# Shaping an antibody Fv against a response regulatory domain

The target was a bacterial response regulatory domain-containing protein.

Target sequence: MEKIRLLLVDDEEDFRTTLSSRLKKREFEVTQVESGYQALEVIKEQAIDVAIVDVKMPRMDGLETLRQMKQLNPLIEVIMLTGHASVESGIEGMRLGAFDYLMKPCDINDLVLKIGDAYQRKLVQEGSIQ

Starting heavy chain (HC) and light chain (LC), each numbered sequentially: VH: QVQLLESGAELARPGASVKLSCKASGYTFTDYAMQWVRQRPGQGLEWIGAIWPAIGIVRYSQKFKGKATLTADTSSSTASMQLSSLASEDSAVYYCARAKDSYDYWGQGTSVTVSS VL: DIQMTQSPSSLSASLGGKVTITCKANQDIFEILAWYQHKPGKGPRLLIYYADELASGISSRFSGSGSGRDYSFSISNLEPEDAATYYCLQRYGITDTFGGGTKLEIK

In silico complex, binder last:
Amino acid sequence: MEKIRLLLVDDEEDFRTTLSSRLKKREFEVTQVESGYQALEVIKEQAIDVAIVDVKMPRMDGLETLRQMKQLNPLIEVIMLTGHASVESGIEGMRLGAFDYLMKPCDINDLVLKIGDAYQRKLVQEGSIQ
Amino acid sequence: QVQLLESGAELARPGASVKLSCKASGYTFTDYAMQWVRQRPGQGLEWIGAIWPAIGIVRYSQKFKGKATLTADTSSSTASMQLSSLASEDSAVYYCARAKDSYDYWGQGTSVTVSS
Amino acid sequence: DIQMTQSPSSLSASLGGKVTITCKANQDIFEILAWYQHKPGKGPRLLIYYADELASGISSRFSGSGSGRDYSFSISNLEPEDAATYYCLQRYGITDTFGGGTKLEIK
């Protein structure tokens, strides 16, 4: 039973480390990074199934991170985390191919369900299954 | 324990080719790209290129395009580099390295000596 | 390829002292930079990644900083085993690039 491989991208360390710990307890394999630039380095050379990307980040925001992730790995599924002030960017992420978005603060159970659904879509799109 | 076991030393004549290997163990070989780096005597480290074994995508330094060819065999968890048209400046120690948060595990190096 | 200029090329320092090494990129690399220690007969060892993150098991005597094009690496409280050659590596670009290296001698 291989764990779903997650990439968590958020510049706020306390939130990021807390969420990572909670996801690891749910049997996910979690890689965490603090910027879109670091996320892109991971994506170009490491296997990731689902990315969880904060919308509001300095310099490279979550929307641009999503755009570039999809260029590097079209099969990656992305769930956007959005605060109240960034809801419009979360909705724009859907137009760019994000799997879904969640408002912060988010219920961990809702996030886990969305991760599972995103992973299933990834498998179908891989999918065209070999 | 992650380990990268490189092939043994090579002695070659100018114009020949050699193939170096790097056998990975202790992790899922296809989950991470493998890097190749050389060090000529008295010189610094030079990045040659990288291969992501799952899909065979290869990146090369401009300097090494046409000189190095990277391949991977997922059934044996082995990355390989062929160096062609060897010249004296290709005499060096050649390393493989796994990329995760950067190059976190390295092989011990393979010495290649090209007689001039 | 992105160019990295590392300074100085060699350095001599006393036990218990501190040294600082710099790398300058010819374009912004957004802190996607690592530092390595290389001793003869061994493979290089990762010390710092993302400009300022300590690698697992690495002493806090090693530190990194910088942004944009300009990056620094320091070793405090020098020990005899710190004698080595040190390299920066940028990984932002399509290709990776090492700095030219700094040979550190402990006198």

All structures and binding outcomes here came from computation, and none from experiment.

## The CDR1 loops and their neighbours

We began with alanine in place of HC Asp31 and leucine in place of LC Glu31. Binding was predicted to be severely impaired, and no reliable pose emerged. The two acids had formed salt bridges with target Arg5 and Arg59, respectively. Losing that charge pairing probably mattered, though we could not divide the blame.

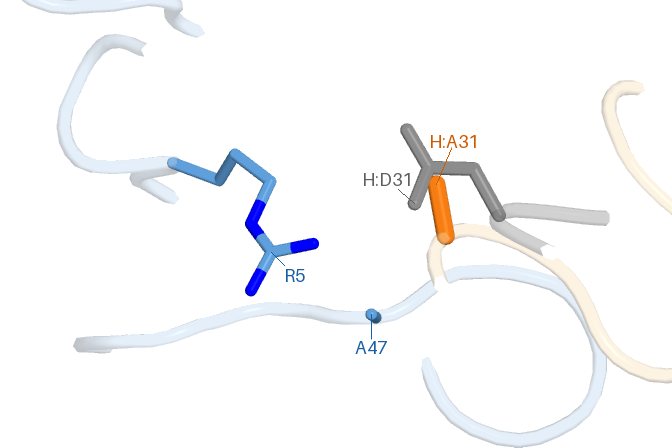
Alanine in place of HC Asp31 near target Arg5 and Ala47, with the old side chain gray, the new one orange and target residues blue. Dashes in these pictures mark polar contacts in a single prediction; some don't hold up in repeat predictions, and the text doesn't count them.

Next came threonine in place of both HC Ala33 and HC Lys100. Set against the baseline, still the starting design, this variant's predicted binding was far inferior, with no dependable pose. The backbones of these residues had hydrogen-bonded to target Glu45 and Gln46, respectively. A branched side chain may have crowded that close approach.

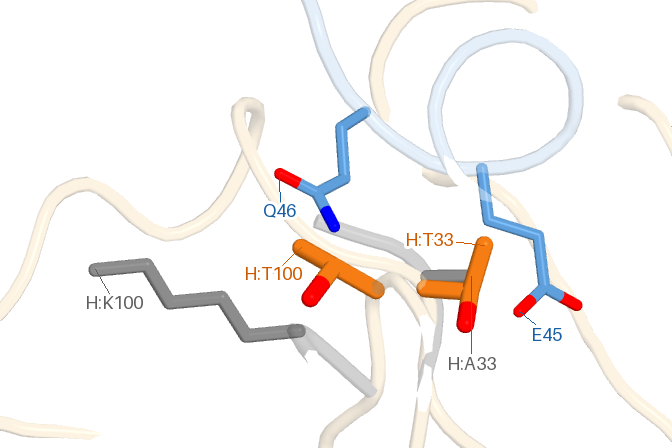
Threonines at HC 33 and 100 with target Glu45 and Gln46, the variant laid onto the earlier pose.

We then tried glutamate in place of HC Tyr32, valine in place of HC Ala33 and asparagine in place of LC Ile32. The computed verdict was a heavy loss, again without a trustworthy pose. The tyrosine had rested against target Gln46, and the isoleucine against target Tyr37, Gln38 and Glu41. Polar replacements may have packed poorly, and position 33 was once more branched.

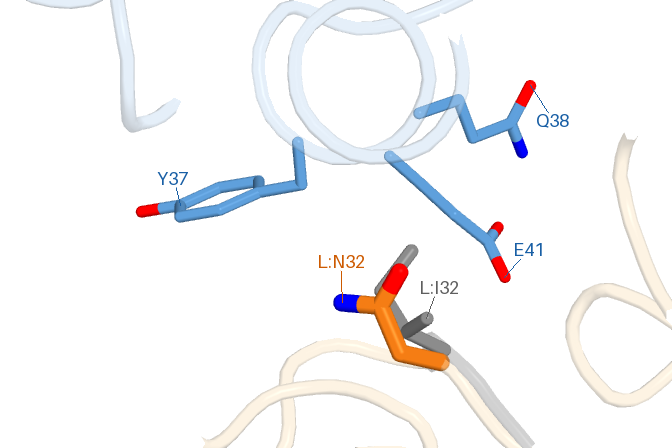
Asparagine in place of LC Ile32 with target Tyr37, Gln38 and Glu41, overlaid on the earlier pose.

With arginine in place of HC Tyr32 and lysine in place of LC Glu53, predicted affinity improved, giving a new baseline. The arginine kept the packing against target Gln46 and added a hydrogen bond, while HC Ile55 gained contact with target Leu75. The lysine made no lasting contact, but both mutations added positive charge, which might have suited the target's nearby glutamates.

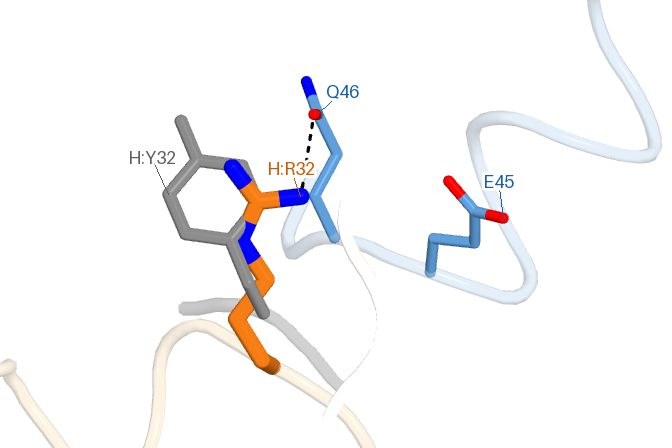
Arginine in place of HC Tyr32, beside target Glu45 and Gln46.

With tyrosine in place of both HC Arg32 and LC Phe30, the modelled association seemed to hold, and the baseline stayed. HC 32 gave up its hydrogen bond to target Gln46, suggesting that bond was dispensable. The LC ring still lay against target Tyr37 and Arg59, though no longer Met60.

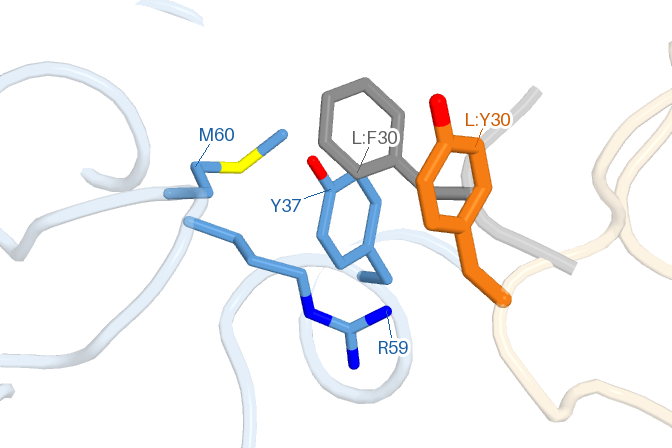
Tyrosine in place of LC Phe30, with target Tyr37, Arg59 and Met60.

Given valine in place of HC Thr30 and leucine in place of LC Phe30, the binder was predicted to fall far short of the baseline, with no credible pose. The threonine had only grazed target Ala47, whereas the phenylalanine had covered target Tyr37, Arg59 and Met60. Losing the broad, flat ring seemed the likelier cause.

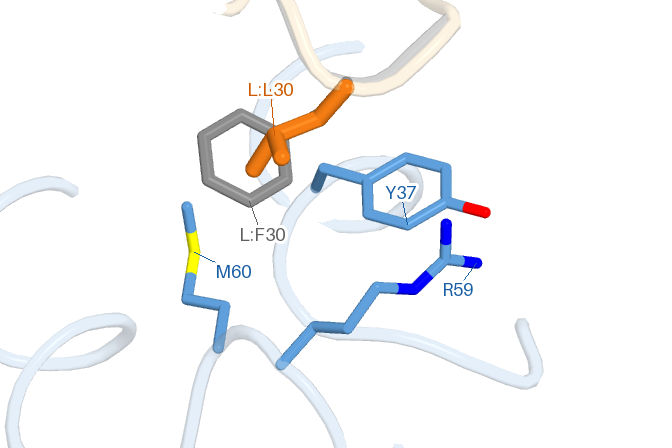
Leucine in place of LC Phe30, with target Tyr37, Arg59 and Met60.

## Around HC CDR3 and target Glu45

The next step combined tyrosine in place of HC Arg32 and LC Phe30 with glycine in place of HC Ser102. Predicted binding improved, and all three were carried forward. The tyrosines alone had been neutral, so the glycine made the difference in this setting. Serine had just brushed target Glu45, whereas glycine formed a backbone hydrogen bond to it, perhaps because having no side chain let the loop settle closer.

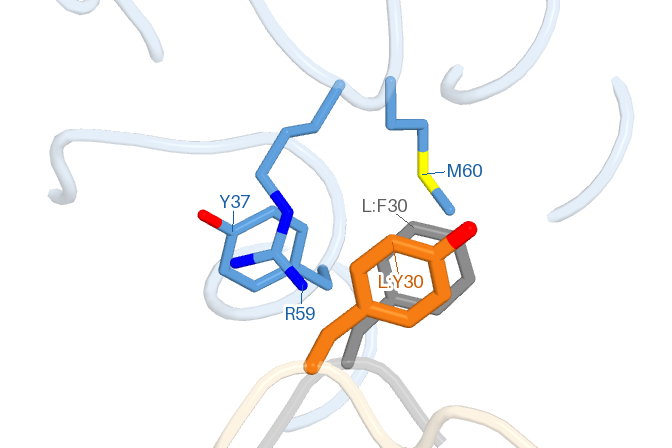
Tyrosine in place of LC Phe30, shown with target Tyr37, Arg59 and Met60.

We followed with leucine in place of HC Asp101 and glutamate in place of LC Asp52. This variant's computed binding was superior, and it became the baseline. The aspartate had held a negative charge close to target Glu45; leucine removed it while keeping the backbone hydrogen bond. Relief of repulsion was a plausible explanation, since LC 52 had no stable contact either way, but neither mutation was tested alone.

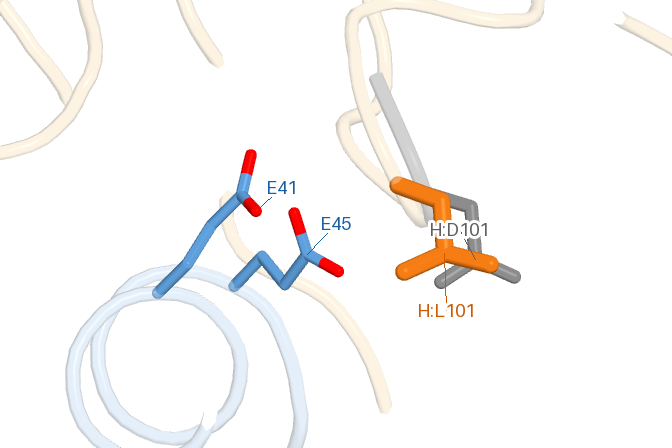
Leucine in place of HC Asp101, near target Glu41 and Glu45.

For glutamate in place of HC Lys100 and serine in place of LC Gly93, the predicted verdict was a loss. Serine retained the backbone hydrogen bond to target Lys44, and glutamate gained one to target Gln46. However, HC Ala99 and Leu101 lost their contacts with target Glu45, and LC Asp28 its salt bridge to target Arg59. An added acid near Glu45 may have been unwelcome.

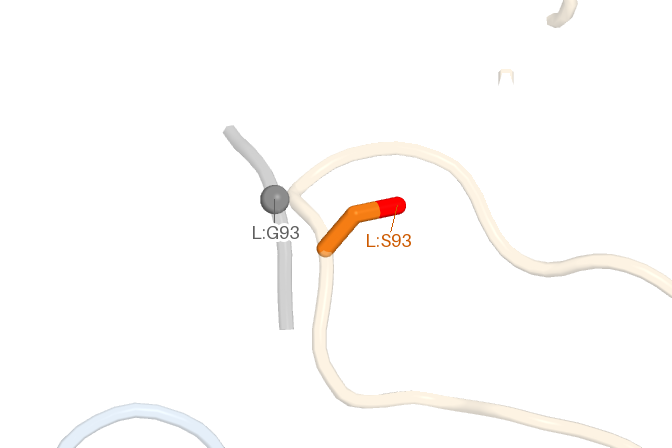
Serine in place of LC Gly93, with no target residue close enough to draw.

With aspartate in place of HC Gly56 and glutamate in place of HC Lys100, expected affinity declined. Position 56 had no consistent contact before or after, and the glutamate only skimmed target Gln46. HC Leu101 again lost its bond to target Glu45, which fitted the idea that acid at HC 100 unsettled the loop.

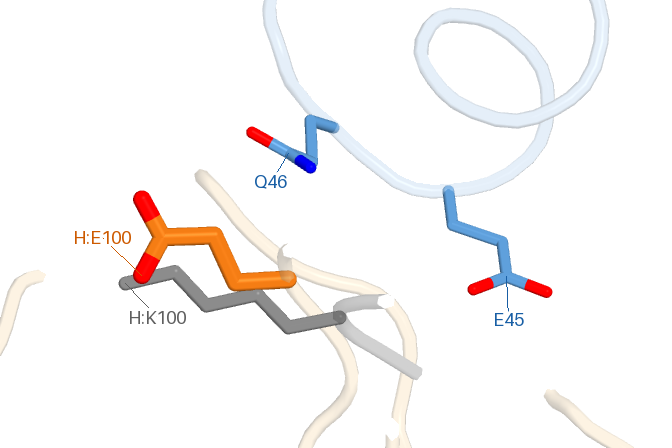
Glutamate in place of HC Lys100, with target Glu45 and Gln46.

## The surrounding loops and the central contacts

With histidine in place of HC Trp52, arginine in place of LC Asp28 and leucine in place of LC Ile32, the modelled association seemed to deteriorate. Tryptophan had spanned target Gln46, Ala47 and Asn73; the smaller histidine packed only against Ala47, though it hydrogen-bonded to the Gln46 backbone. The charge reversal at LC 28 removed the salt bridge to target Arg59. Leucine kept isoleucine's contacts, making the other two mutations likelier culprits.

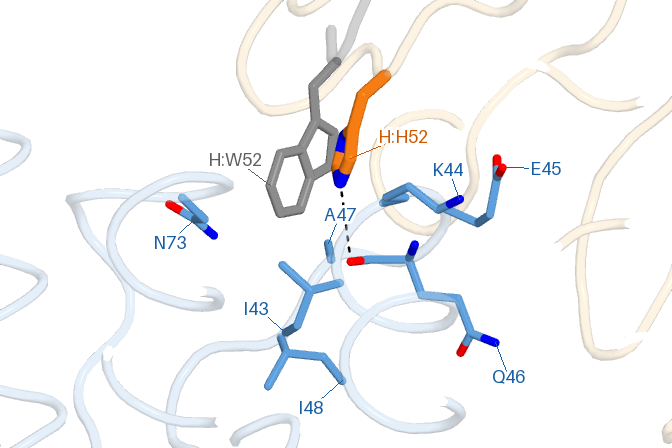
Histidine in place of HC Trp52, with target residues Ile43 through Ile48 and Asn73.

Carrying serine in place of LC Gly93 and aspartate in place of LC Ile94, the binder matched the baseline in the prediction, and neither was kept. The backbone bond to target Lys44 survived, while isoleucine's faint contacts with target Lys44 and Leu72 disappeared. The pose shifted, and HC Gln35 bonded to target Glu45 as HC Leu101 let go, so losing the Leu101 bond was not always costly.

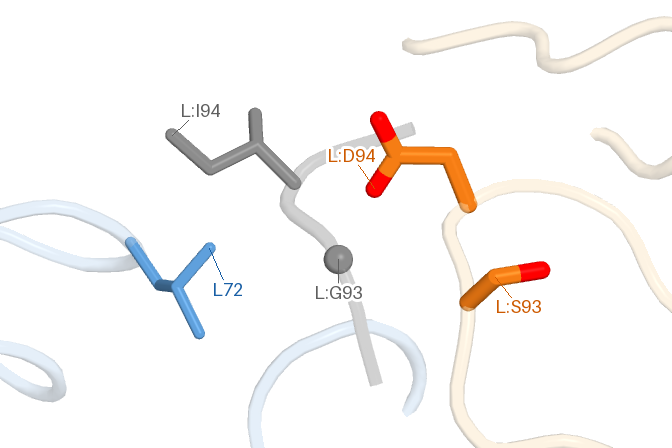
Serine at LC 93 and aspartate at LC 94, with target Leu72.

Under glycine in place of HC Ala99 and glutamate in place of HC Lys100, predicted binding was greatly impaired. Alanine's methyl group had packed against target Glu45, which glycine hardly reached, and the HC Leu101 bond went too. New contacts between the glutamate and target Gln46 did not compensate. This loss exceeded those of the other Glu100 variants, suggesting that the methyl group mattered.

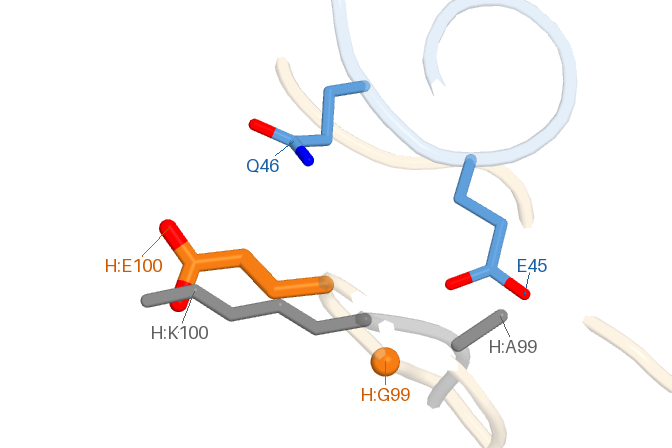
Glycine at HC 99 and glutamate at HC 100, with target Glu45 and Gln46.

Then came arginine in place of HC Lys100, alanine in place of LC Tyr30 and valine in place of LC Ile94. Against the baseline, computed binding was inferior. Arginine touched the target only lightly, and valine made no persistent contact. Alanine still met target Tyr37 but lost target Arg59, again hinting that LC 30 needed a ring.

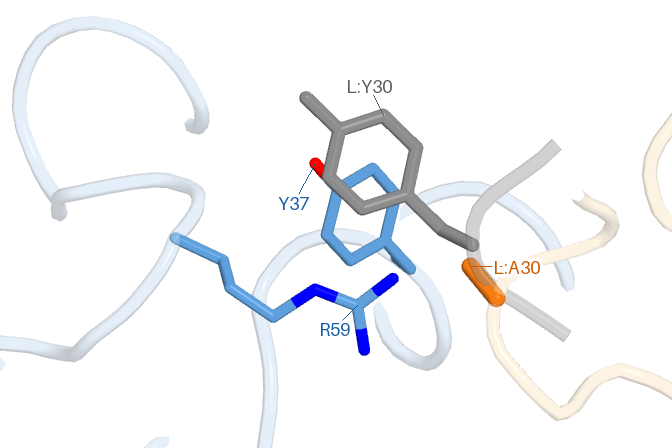
Alanine in place of LC Tyr30, with target Tyr37 and Arg59.

For arginine in place of HC Gly102 and leucine in place of LC Tyr92, the predicted verdict was a large loss. Glycine had by then been lightly touching target Glu41 and Glu45, yet arginine, despite its complementary charge, formed no stable contact, perhaps for lack of room. Leucine kept target Tyr37 but lost target Met60, and the LC Asp28 salt bridge also broke.

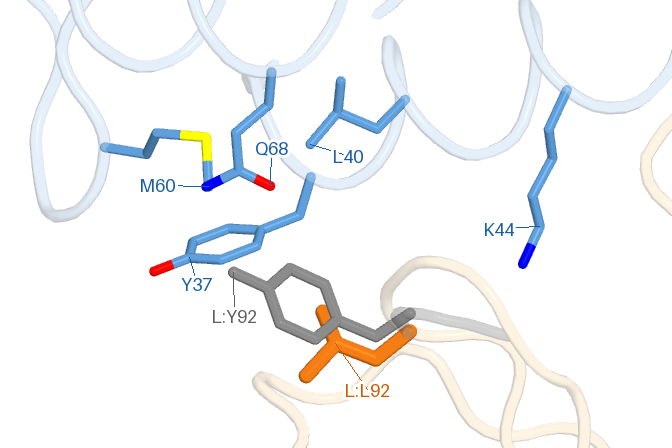
Leucine in place of LC Tyr92, with target Tyr37, Leu40, Lys44, Met60 and Gln68.

With serine in place of LC Gly93 and leucine in place of LC Asp96, predicted affinity held steady, and the baseline stood. Serine preserved the backbone bond to target Lys44, but leucine forfeited the salt bridge to it. The pose shifted, and HC Gln35 and HC Arg59 engaged target Glu45, possibly making up the difference.

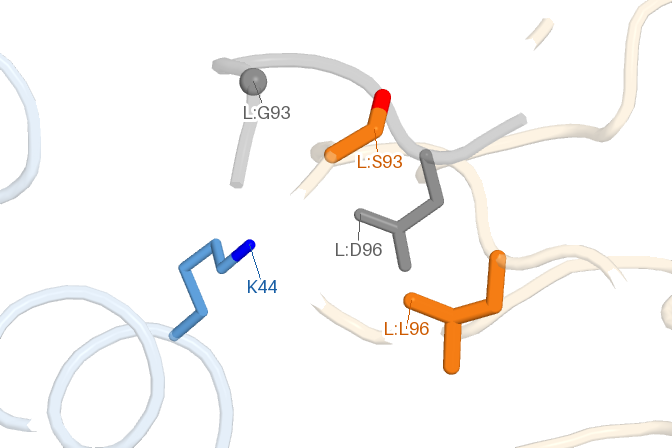
Serine at LC 93 and leucine at LC 96, with target Lys44.

## The interface as a whole

The best design came from step eight, and differed from the start by HC Leu101 and Gly102 and LC Tyr30, Glu52 and Lys53. It was predicted to bind far better, with moderate confidence in the modelled interface.

Final sequences: VH: QVQLLESGAELARPGASVKLSCKASGYTFTDYAMQWVRQRPGQGLEWIGAIWPAIGIVRYSQKFKGKATLTADTSSSTASMQLSSLASEDSAVYYCARAKLGYDYWGQGTSVTVSS VL: DIQMTQSPSSLSASLGGKVTITCKANQDIYEILAWYQHKPGKGPRLLIYYAEKLASGISSRFSGSGSGRDYSFSISNLEPEDAATYYCLQRYGITDTFGGGTKLEIK

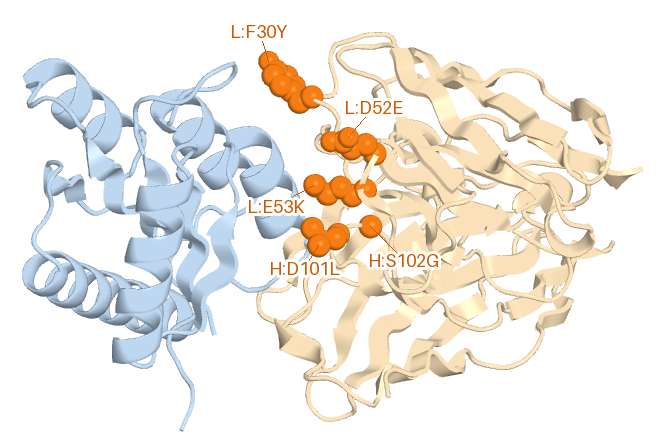
The final complex, with the target pale blue, the binder pale orange and side chains that differ from the start as orange spheres.

What did the predictions favor? Around target Glu45, they favored close backbone contact, with small residues at HC 33, 99 and 102 and an uncharged one at HC 101. LC Arg91, never varied, paired with target Glu41 and Glu45. Aromatics at LC 30 and 92, with an aliphatic side chain at LC 32, covered the patch around target Tyr37, while HC Tyr32 and Trp52 lay against target Gln46. Acids at HC 31 and at LC 28 and 31 answered target Arg5 and Arg59, respectively. LC 93, 94 and 96 appeared more forgiving.

The predictions argued against acids at HC 100 and 101, extra bulk at HC 33 or 102, smaller side chains in place of the rings at HC 52 and LC 30 and 92, and removing the acids that faced the target's arginines. Because the mutations came in groups, most of these preferences remained inferences.